# Editing a minibinder against a HAD-superfamily hydrolase

The target was the HAD-superfamily subfamily IB hydrolase, TIGR01490, from Aeromonadales.

Target sequence: MSLAFFDMDGTLVGGDTNNITLHHFVKLGIAPSDMLVKLSECEQKFFEGALDINDFVRFAVTPLVKLSKDEQYKVLHETVRDLIIPLIKPGAKRALDFHKKRGDRVFIVTSTCDYIVEHVASLLGISDFIAAPMEKVEGRLTGKQCGIVPYQGDKVKRINEIINKEGLSLEDSYAYGDTINDLPMLMMCSHRFAVDPNEKLLNHPDIKSLEIVDWTK

Starting binder: GLEKIYERRTDDFTLTIERKRTPRSVTYIISLKLSDGDFYLLVIRFYRDKNGKIRVLKRFFRFR

Backbone model:
Amino acid sequence: MSLAFFDMDGTLVGGDTNNITLHHFVKLGIAPSDMLVKLSECEQKFFEGALDINDFVRFAVTPLVKLSKDEQYKVLHETVRDLIIPLIKPGAKRALDFHKKRGDRVFIVTSTCDYIVEHVASLLGISDFIAAPMEKVEGRLTGKQCGIVPYQGDKVKRINEIINKEGLSLEDSYAYGDTINDLPMLMMCSHRFAVDPNEKLLNHPDIKSLEIVDWTK
Amino acid sequence: GLEKIYERRTDDFTLTIERKRTPRSVTYIISLKLSDGDFYLLVIRFYRDKNGKIRVLKRFFRFR
Repeated sequence: MSLAFFDMDGTLVGGDTNNITLHHFVKLGIAPSDMLVKLSECEQKFFEGALDINDFVRFAVTPLVKLSKDEQYKVLHETVRDLIIPLIKPGAKRALDFHKKRGDRVFIVTSTCDYIVEHVASLLGISDFIAAPMEKVEGRLTGKQCGIVPYQGDKVKRINEIINKEGLSLEDSYAYGDTINDLPMLMMCSHRFAVDPNEKLLNHPDIKSLEIVDWTK
Repeated sequence: GLEKIYERRTDDFTLTIERKRTPRSVTYIISLKLSDGDFYLLVIRFYRDKNGKIRVLKRFFRFR
């Protein structure tokens, strides 16, 4: 039994799940279209290295806050089932099956909001995730962030907290990611996979210690 | 802010273009709803980066 850590967006999923979700909310009429302007501004800031990830997760949740608990669940479940699950990469399916057959413990580790990730994990049969922690009171999202977003080095911090708490070992561990933001997580593990890597990761000196894979096929 | 600058409705479709301008950027939201229920959404953002160069961000979705 080994630990396996998967980034989500661009690794398991051939897309950006917060982006897909917010566009779908506009289509459904539960978010106003001006949120898409703000979203594109956030994308610009992310590309420029200036995005405050905490501001982003608090912004992204806002269309859900006015919905009842049952409405939140339904819209998120349907969005993930209908728009995100179809984008799971063929190679991701093979890797998840490989770890399932080994009896490995699989984690999704992502800066994406936990209310999206829990539906992805549930529909894929993945028991564990480390995601942007969003507060719920009596099962309903309140719009508040309630912990550290797992981003870059904070992915490693959040992983180490679970490893220490549960007495787990990184011996013979696996990590999968697609950008330089995943490098801290990749480098803590024994088996390190660059999945459909972007140009910055391809040109990074550490690429030599990673196995490059094409999961689009 | 966000201003509707074009809308055309026919029996077959509704096309809407919305725009928001700032001193350093312009963002267009283009939506097309077909009579069969298909919905297309295109967001295009033009902006000036910190070096003064014009950049483009695009997102396109089809919803059934």

Every structure and outcome here was computed rather than measured, so each statement about binding is a prediction.

## S31H

We began with binder residue S31, on strand 3, which had no steady contact with the target. Histidine there made the design far less likely to bind, by the model. No reliable pose emerged, perhaps because the ring lacked room. The starting design remained our baseline, the best so far.

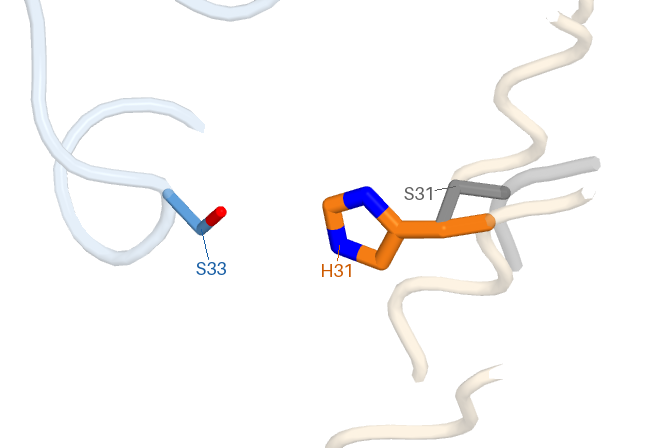
S31H near target S33, with the old side chain gray, the new one orange and the target blue. Only one of the repeated predictions is pictured each time, with dashes for its possible hydrogen bonds; the text counts only contacts that most of the models share.

## Y47N

On strand 4, binder Y47 lay against target Q44. With asparagine, predicted affinity was far lower. The model could not place the binder convincingly, which suggested that the broad aromatic ring mattered.

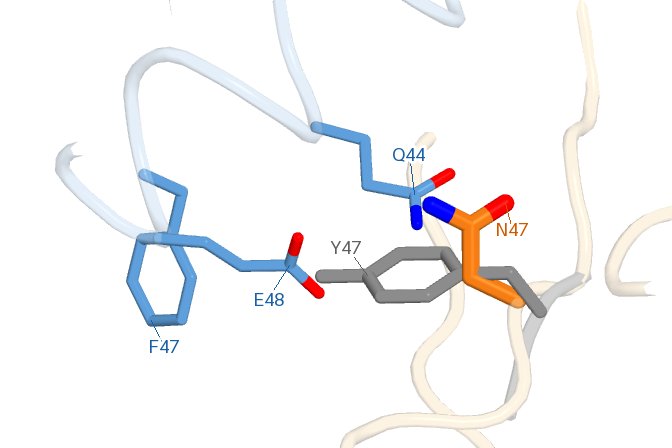
Y47N laid onto the earlier pose, beside target Q44, F47 and E48.

## L57I

Binder L57, on strand 5, packed against target E43 and Q44. Changing it to isoleucine strengthened the modelled interaction, and this became the baseline. I57 kept those neighbors and also reached target F47. Its different branching probably brought hydrocarbon up against that ring.

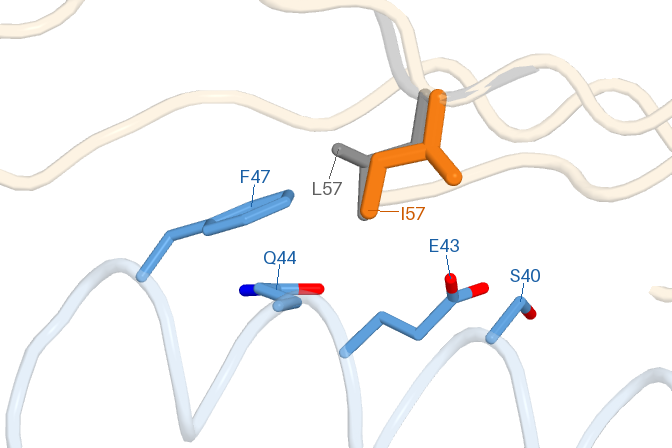
L57I with target S40, E43, Q44 and F47.

## T27N and R45M

This step paired edits at binder T27, which touched target V37, and binder R45, which lay along target S40 and E41 and hydrogen-bonded to Q44. Predicted affinity fell sharply. With no dependable pose, we could not divide the blame, though methionine could not have supplied that hydrogen bond.

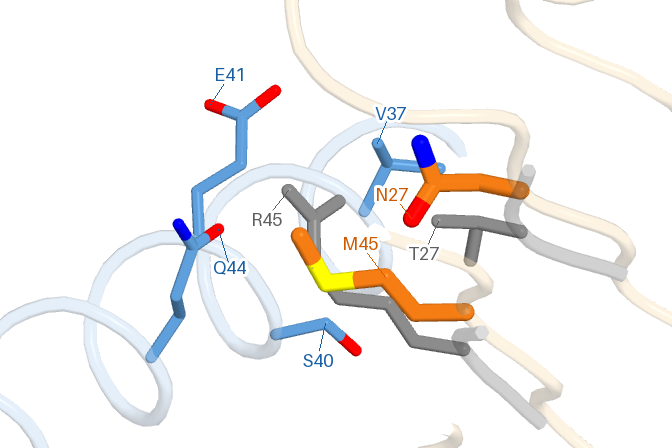
T27N and R45M with target V37, S40, E41 and Q44.

## S31H and L41S

Next, histidine again replaced the binder's noncontacting S31, while serine replaced its L41, which sat on strand 4 against target H23 and L36. The model rated this pair more likely to bind, and both edits joined the baseline.

Binder S41 packed against and hydrogen-bonded to target H23, while H31 grazed target V26, S33 and L36. Elsewhere, binder K20 formed a salt bridge with target E41, binder I29 reached target L36, and binder V43 reached target H23.

So why the reversal for S31H? Perhaps shrinking a residue on the neighboring strand made room for the ring. But L41S was never tried alone, and the baseline had changed since the first step, so neither edit could claim the gain.

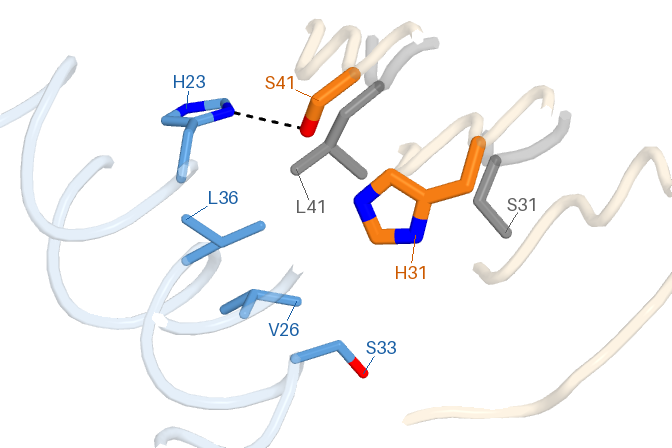
S31H and L41S with target H23, V26, S33 and L36.

## I57T

Binder I57, resting on target E43, Q44 and F47, then became threonine. The modelled interaction got much weaker. T57 held no steady contact and the pose shifted, costing binder K20 its salt bridge and binder S41 its packing on target H23. Threonine was probably too short or too polar here.

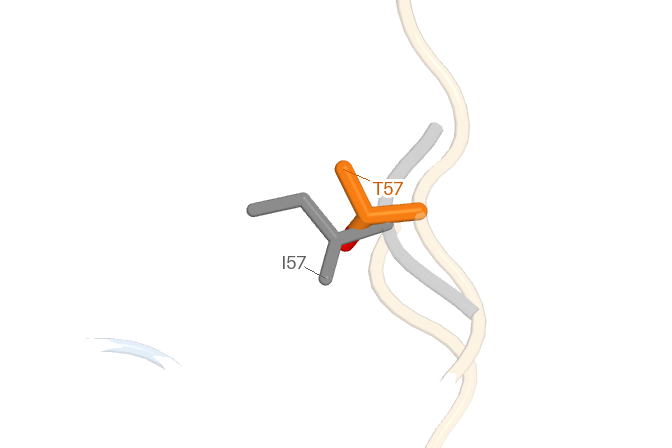
I57T, with the old binder laid onto the new pose and no target residue close enough to draw.

## F39M and F63I

Here binder F39, against target K27, became methionine, and binder F63, against target H23, H24, K27 and L83, became isoleucine. The design was far less likely to bind, by the model.

M39 still touched target K27. I63 gained a backbone hydrogen bond to that lysine but lost target L83. Binder R59 added packing on target E43, while binder V43 lost target H23. The flat rings may have fitted better, though the edits could not be separated.

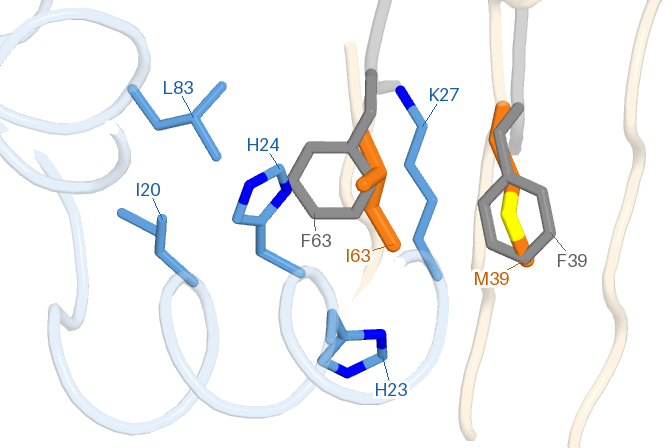
F39M and F63I with target I20, H23, H24, K27 and L83.

## E18Y and F63H

On strand 2, binder E18 hydrogen-bonded to target S33. It became tyrosine, while binder F63, on the patch between target H23 and L83, became histidine. Predicted affinity dropped steeply, and no trustworthy pose remained. Losing the carboxylate or making the ring polar could each have contributed.

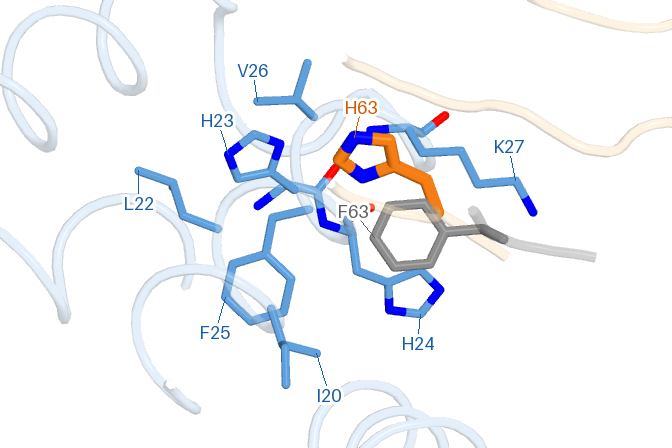
F63H laid onto the earlier pose, near target I20, H23, H24 and K27.

## S41V

Binder S41, which packed on target H23 and hydrogen-bonded to it, was changed to valine. The result was a much weaker modelled interaction. V41 kept the packing without the hydrogen bond, and the binder's K20 salt bridge disappeared. With H31 nearby, this site seemed to favor a small hydroxyl side chain.

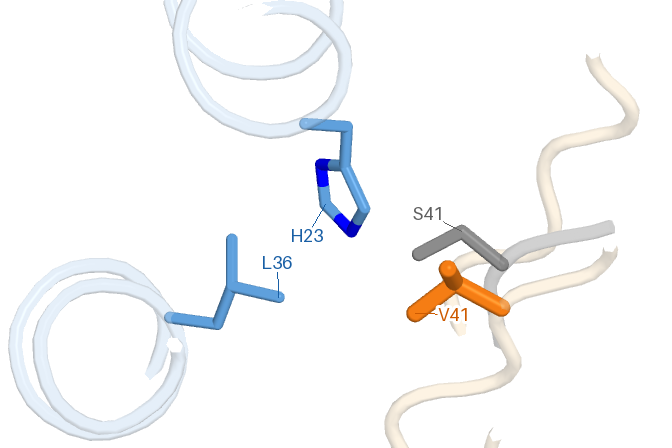
S41V with target H23 and L36.

## F61A

On strand 5, binder F61 covered target N19, I20 and H23. Trimming it to alanine left predicted affinity far lower. A61 reached only target H23, and the binder's K20 salt bridge was lost. A methyl group apparently could not cover the surface that the ring had.

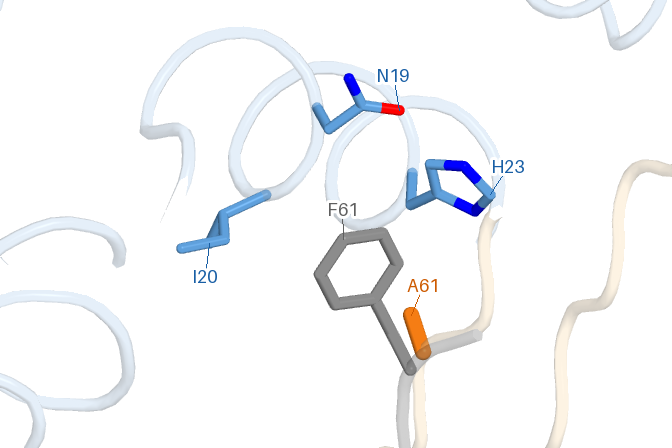
F61A with target N19, I20 and H23.

## L2M and R45L

Binder L2, in a loop against target S33 and D34, became methionine. Binder R45, with its packing on target S40 and E41 and hydrogen bond to Q44, became leucine. By the model, binding was much less likely, and the pose was uncertain. This echoed the pair containing R45M, but again a second edit clouded the cause.

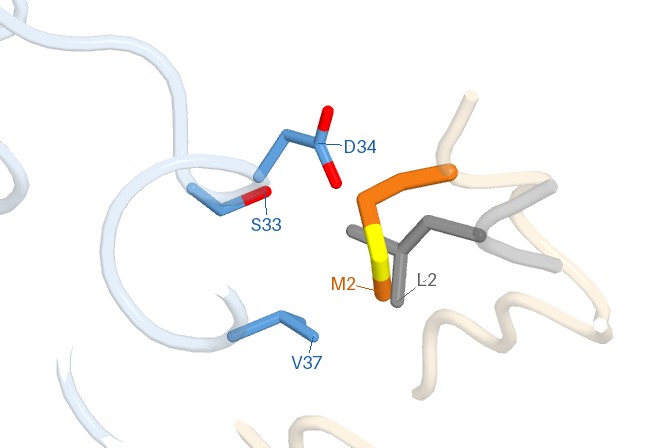
L2M with target S33, D34 and V37.

## R45H

Now binder R45 was edited alone, putting histidine beside target S40, E41 and Q44. Predicted affinity was about the same, and the baseline kept arginine. H45 lost target E41 but retained the packing on S40 and the hydrogen bond to Q44. That suggested hydrogen bonding mattered more here than a full positive charge.

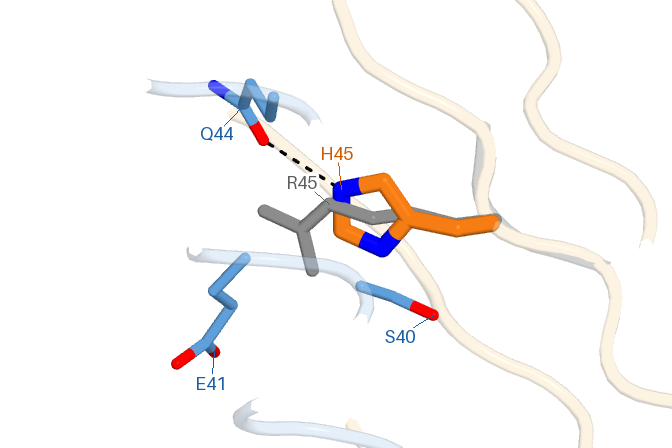
R45H with target S40, E41 and Q44.

## Y47T and F63L

Threonine replaced binder Y47, which leaned on target Q44, and leucine replaced binder F63, which met target H23, H24, K27 and L83. The modelled interaction weakened greatly. L63 kept all those neighbors, whereas T47 had no steady contact, and the binder's K20 salt bridge went. Given Y47N, the missing tyrosine was a plausible cause, although F63L could not be cleared.

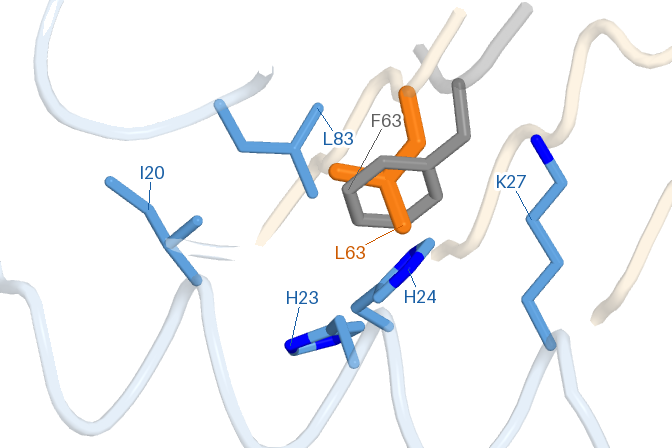
F63L with target I20, H23, H24, K27 and L83.

## L2E and R64Q

These edits lay at opposite ends of the binder, where L2 packed on target S33 and D34 and R64 only brushed target K27. Predicted affinity came out far lower. Q64 still brushed that lysine, but E2 made no lasting contact, and the binder's K20 salt bridge broke. Repulsion between glutamate and target D34 was one possible explanation.

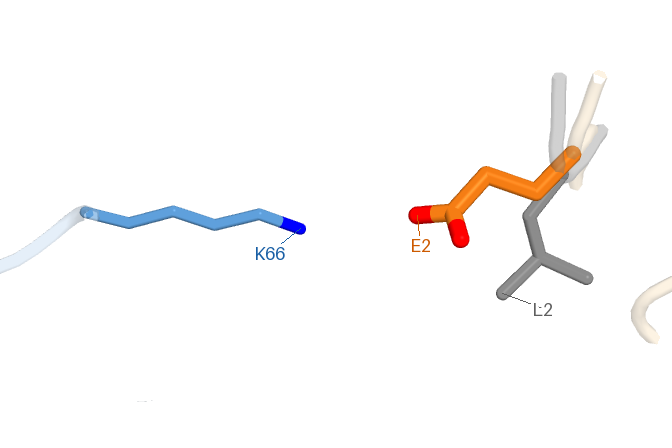
L2E, with the old binder laid onto the new pose and target K66 drawn.

## K50E and I57V

Binder K50, in a loop, lightly touched target E48, and binder I57 packed on target E43, Q44 and F47. With glutamate and valine in their places, the design was less likely to bind, by the model.

E50 lost steady contact, and V57 only skimmed target E43. Target E41 switched its salt bridge from binder K20 to binder R45. Valine's shorter reach, or an acid near target E48, may have been responsible.

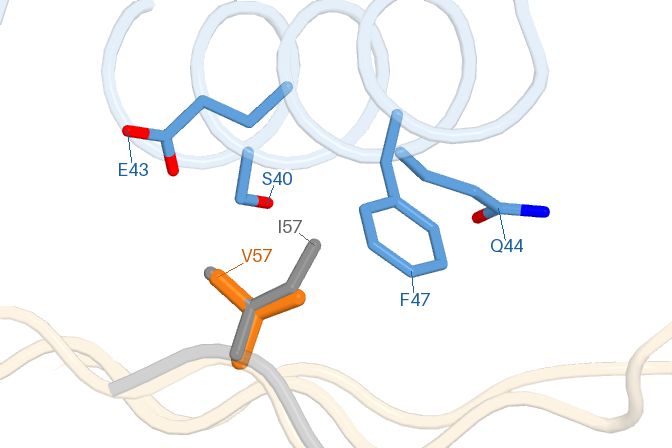
I57V with target S40, E43, Q44 and F47.

## H31M and V43W

Binder H31, at the fringe of target V26, S33 and L36, became methionine, while binder V43, against target H23 and L36, became tryptophan. The modelled interaction got far weaker, with no credible pose to inspect. Tryptophan may have crowded the interface, but it was not tested alone.

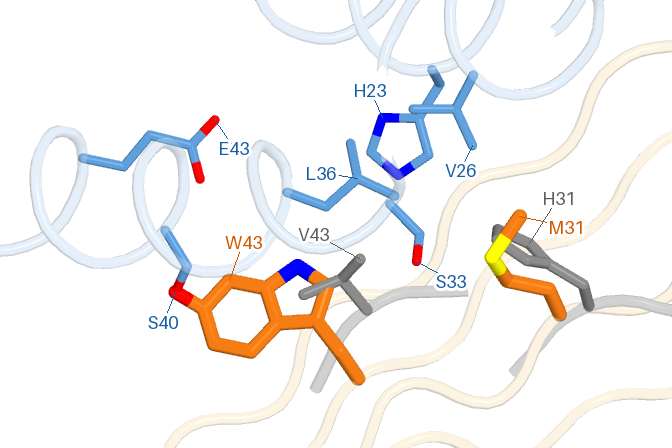
H31M and V43W with target H23, V26, S33, L36, S40 and E43.

## R59I and F61L

On strand 5, binder R59 touched target N19 and formed a salt bridge with E43, while binder F61 covered target N19, I20 and H23. Isoleucine and leucine in their places lowered predicted affinity greatly.

L61 kept the same neighbors, and I59 packed on target N19, H23 and E43 without a salt bridge. Target E41 again switched from binder K20 to R45, and binder S41 lost its packing on target H23. Hydrophobic contact may have been a poor substitute for the charge pair, though the lost ring could also have mattered.

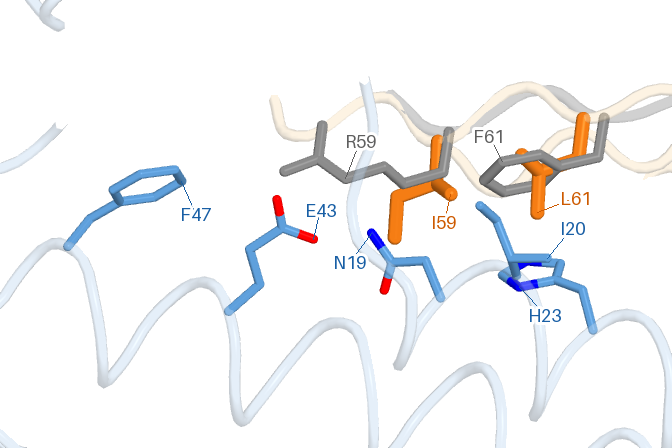
R59I and F61L with target N19, I20, H23, E43 and F47.

## F39N

On strand 4, binder F39 rested against target K27. Asparagine made binding far less likely, by the model, and left no convincing pose. A small amide probably could not replace an aromatic face against the lysine's long side chain.

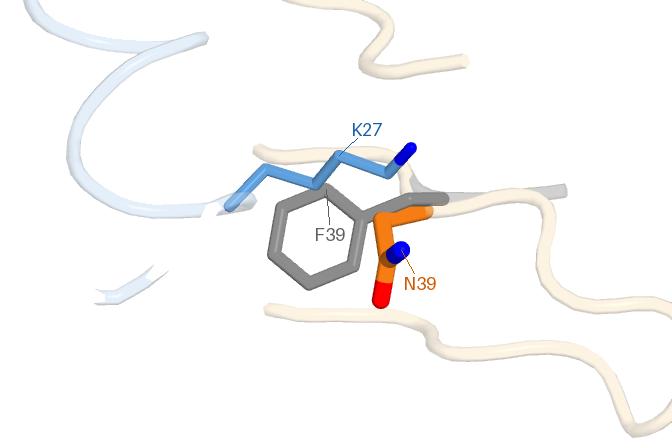
F39N laid onto the earlier pose, beside target K27.

## What this target wants

The best design carried L57I, S31H and L41S. Its predicted affinity was far higher than at the start, and its interface was modelled with confidence.

Final binder: GLEKIYERRTDDFTLTIERKRTPRSVTYIIHLKLSDGDFYSLVIRFYRDKNGKIRVIKRFFRFR

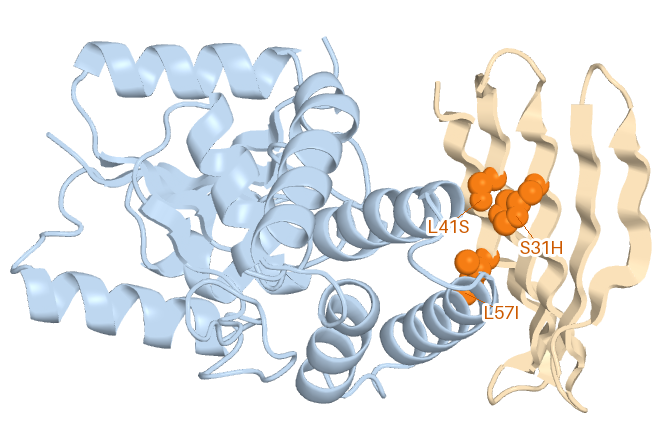
The final complex, with the target pale blue, the binder pale orange and the changed side chains as orange spheres.

The predictions favored a binder sheet laid across the target's helices, with aromatic side chains at key sites: binder F39 on target K27, Y47 on target Q44, and F61 over target N19, I20 and H23. Binder F63, reaching target L83, and L2, near target D34, also seemed worth keeping, although they were only edited in pairs. Isoleucine was preferred at binder position 57, where it reached target F47.

Among polar contacts, the model favored binder S41 against target H23, with H31 alongside, and arginine or histidine at binder position 45 to hydrogen-bond with target Q44. The best design also paired binder K20 with target E41 and binder R59 with target E43.

The predictions argued against shrinking the aromatic residues or shortening binder I57. Less certainly, they disfavored bulk at binder position 43, hydrocarbon in place of the polar contacts, and acids near target D34 or E48.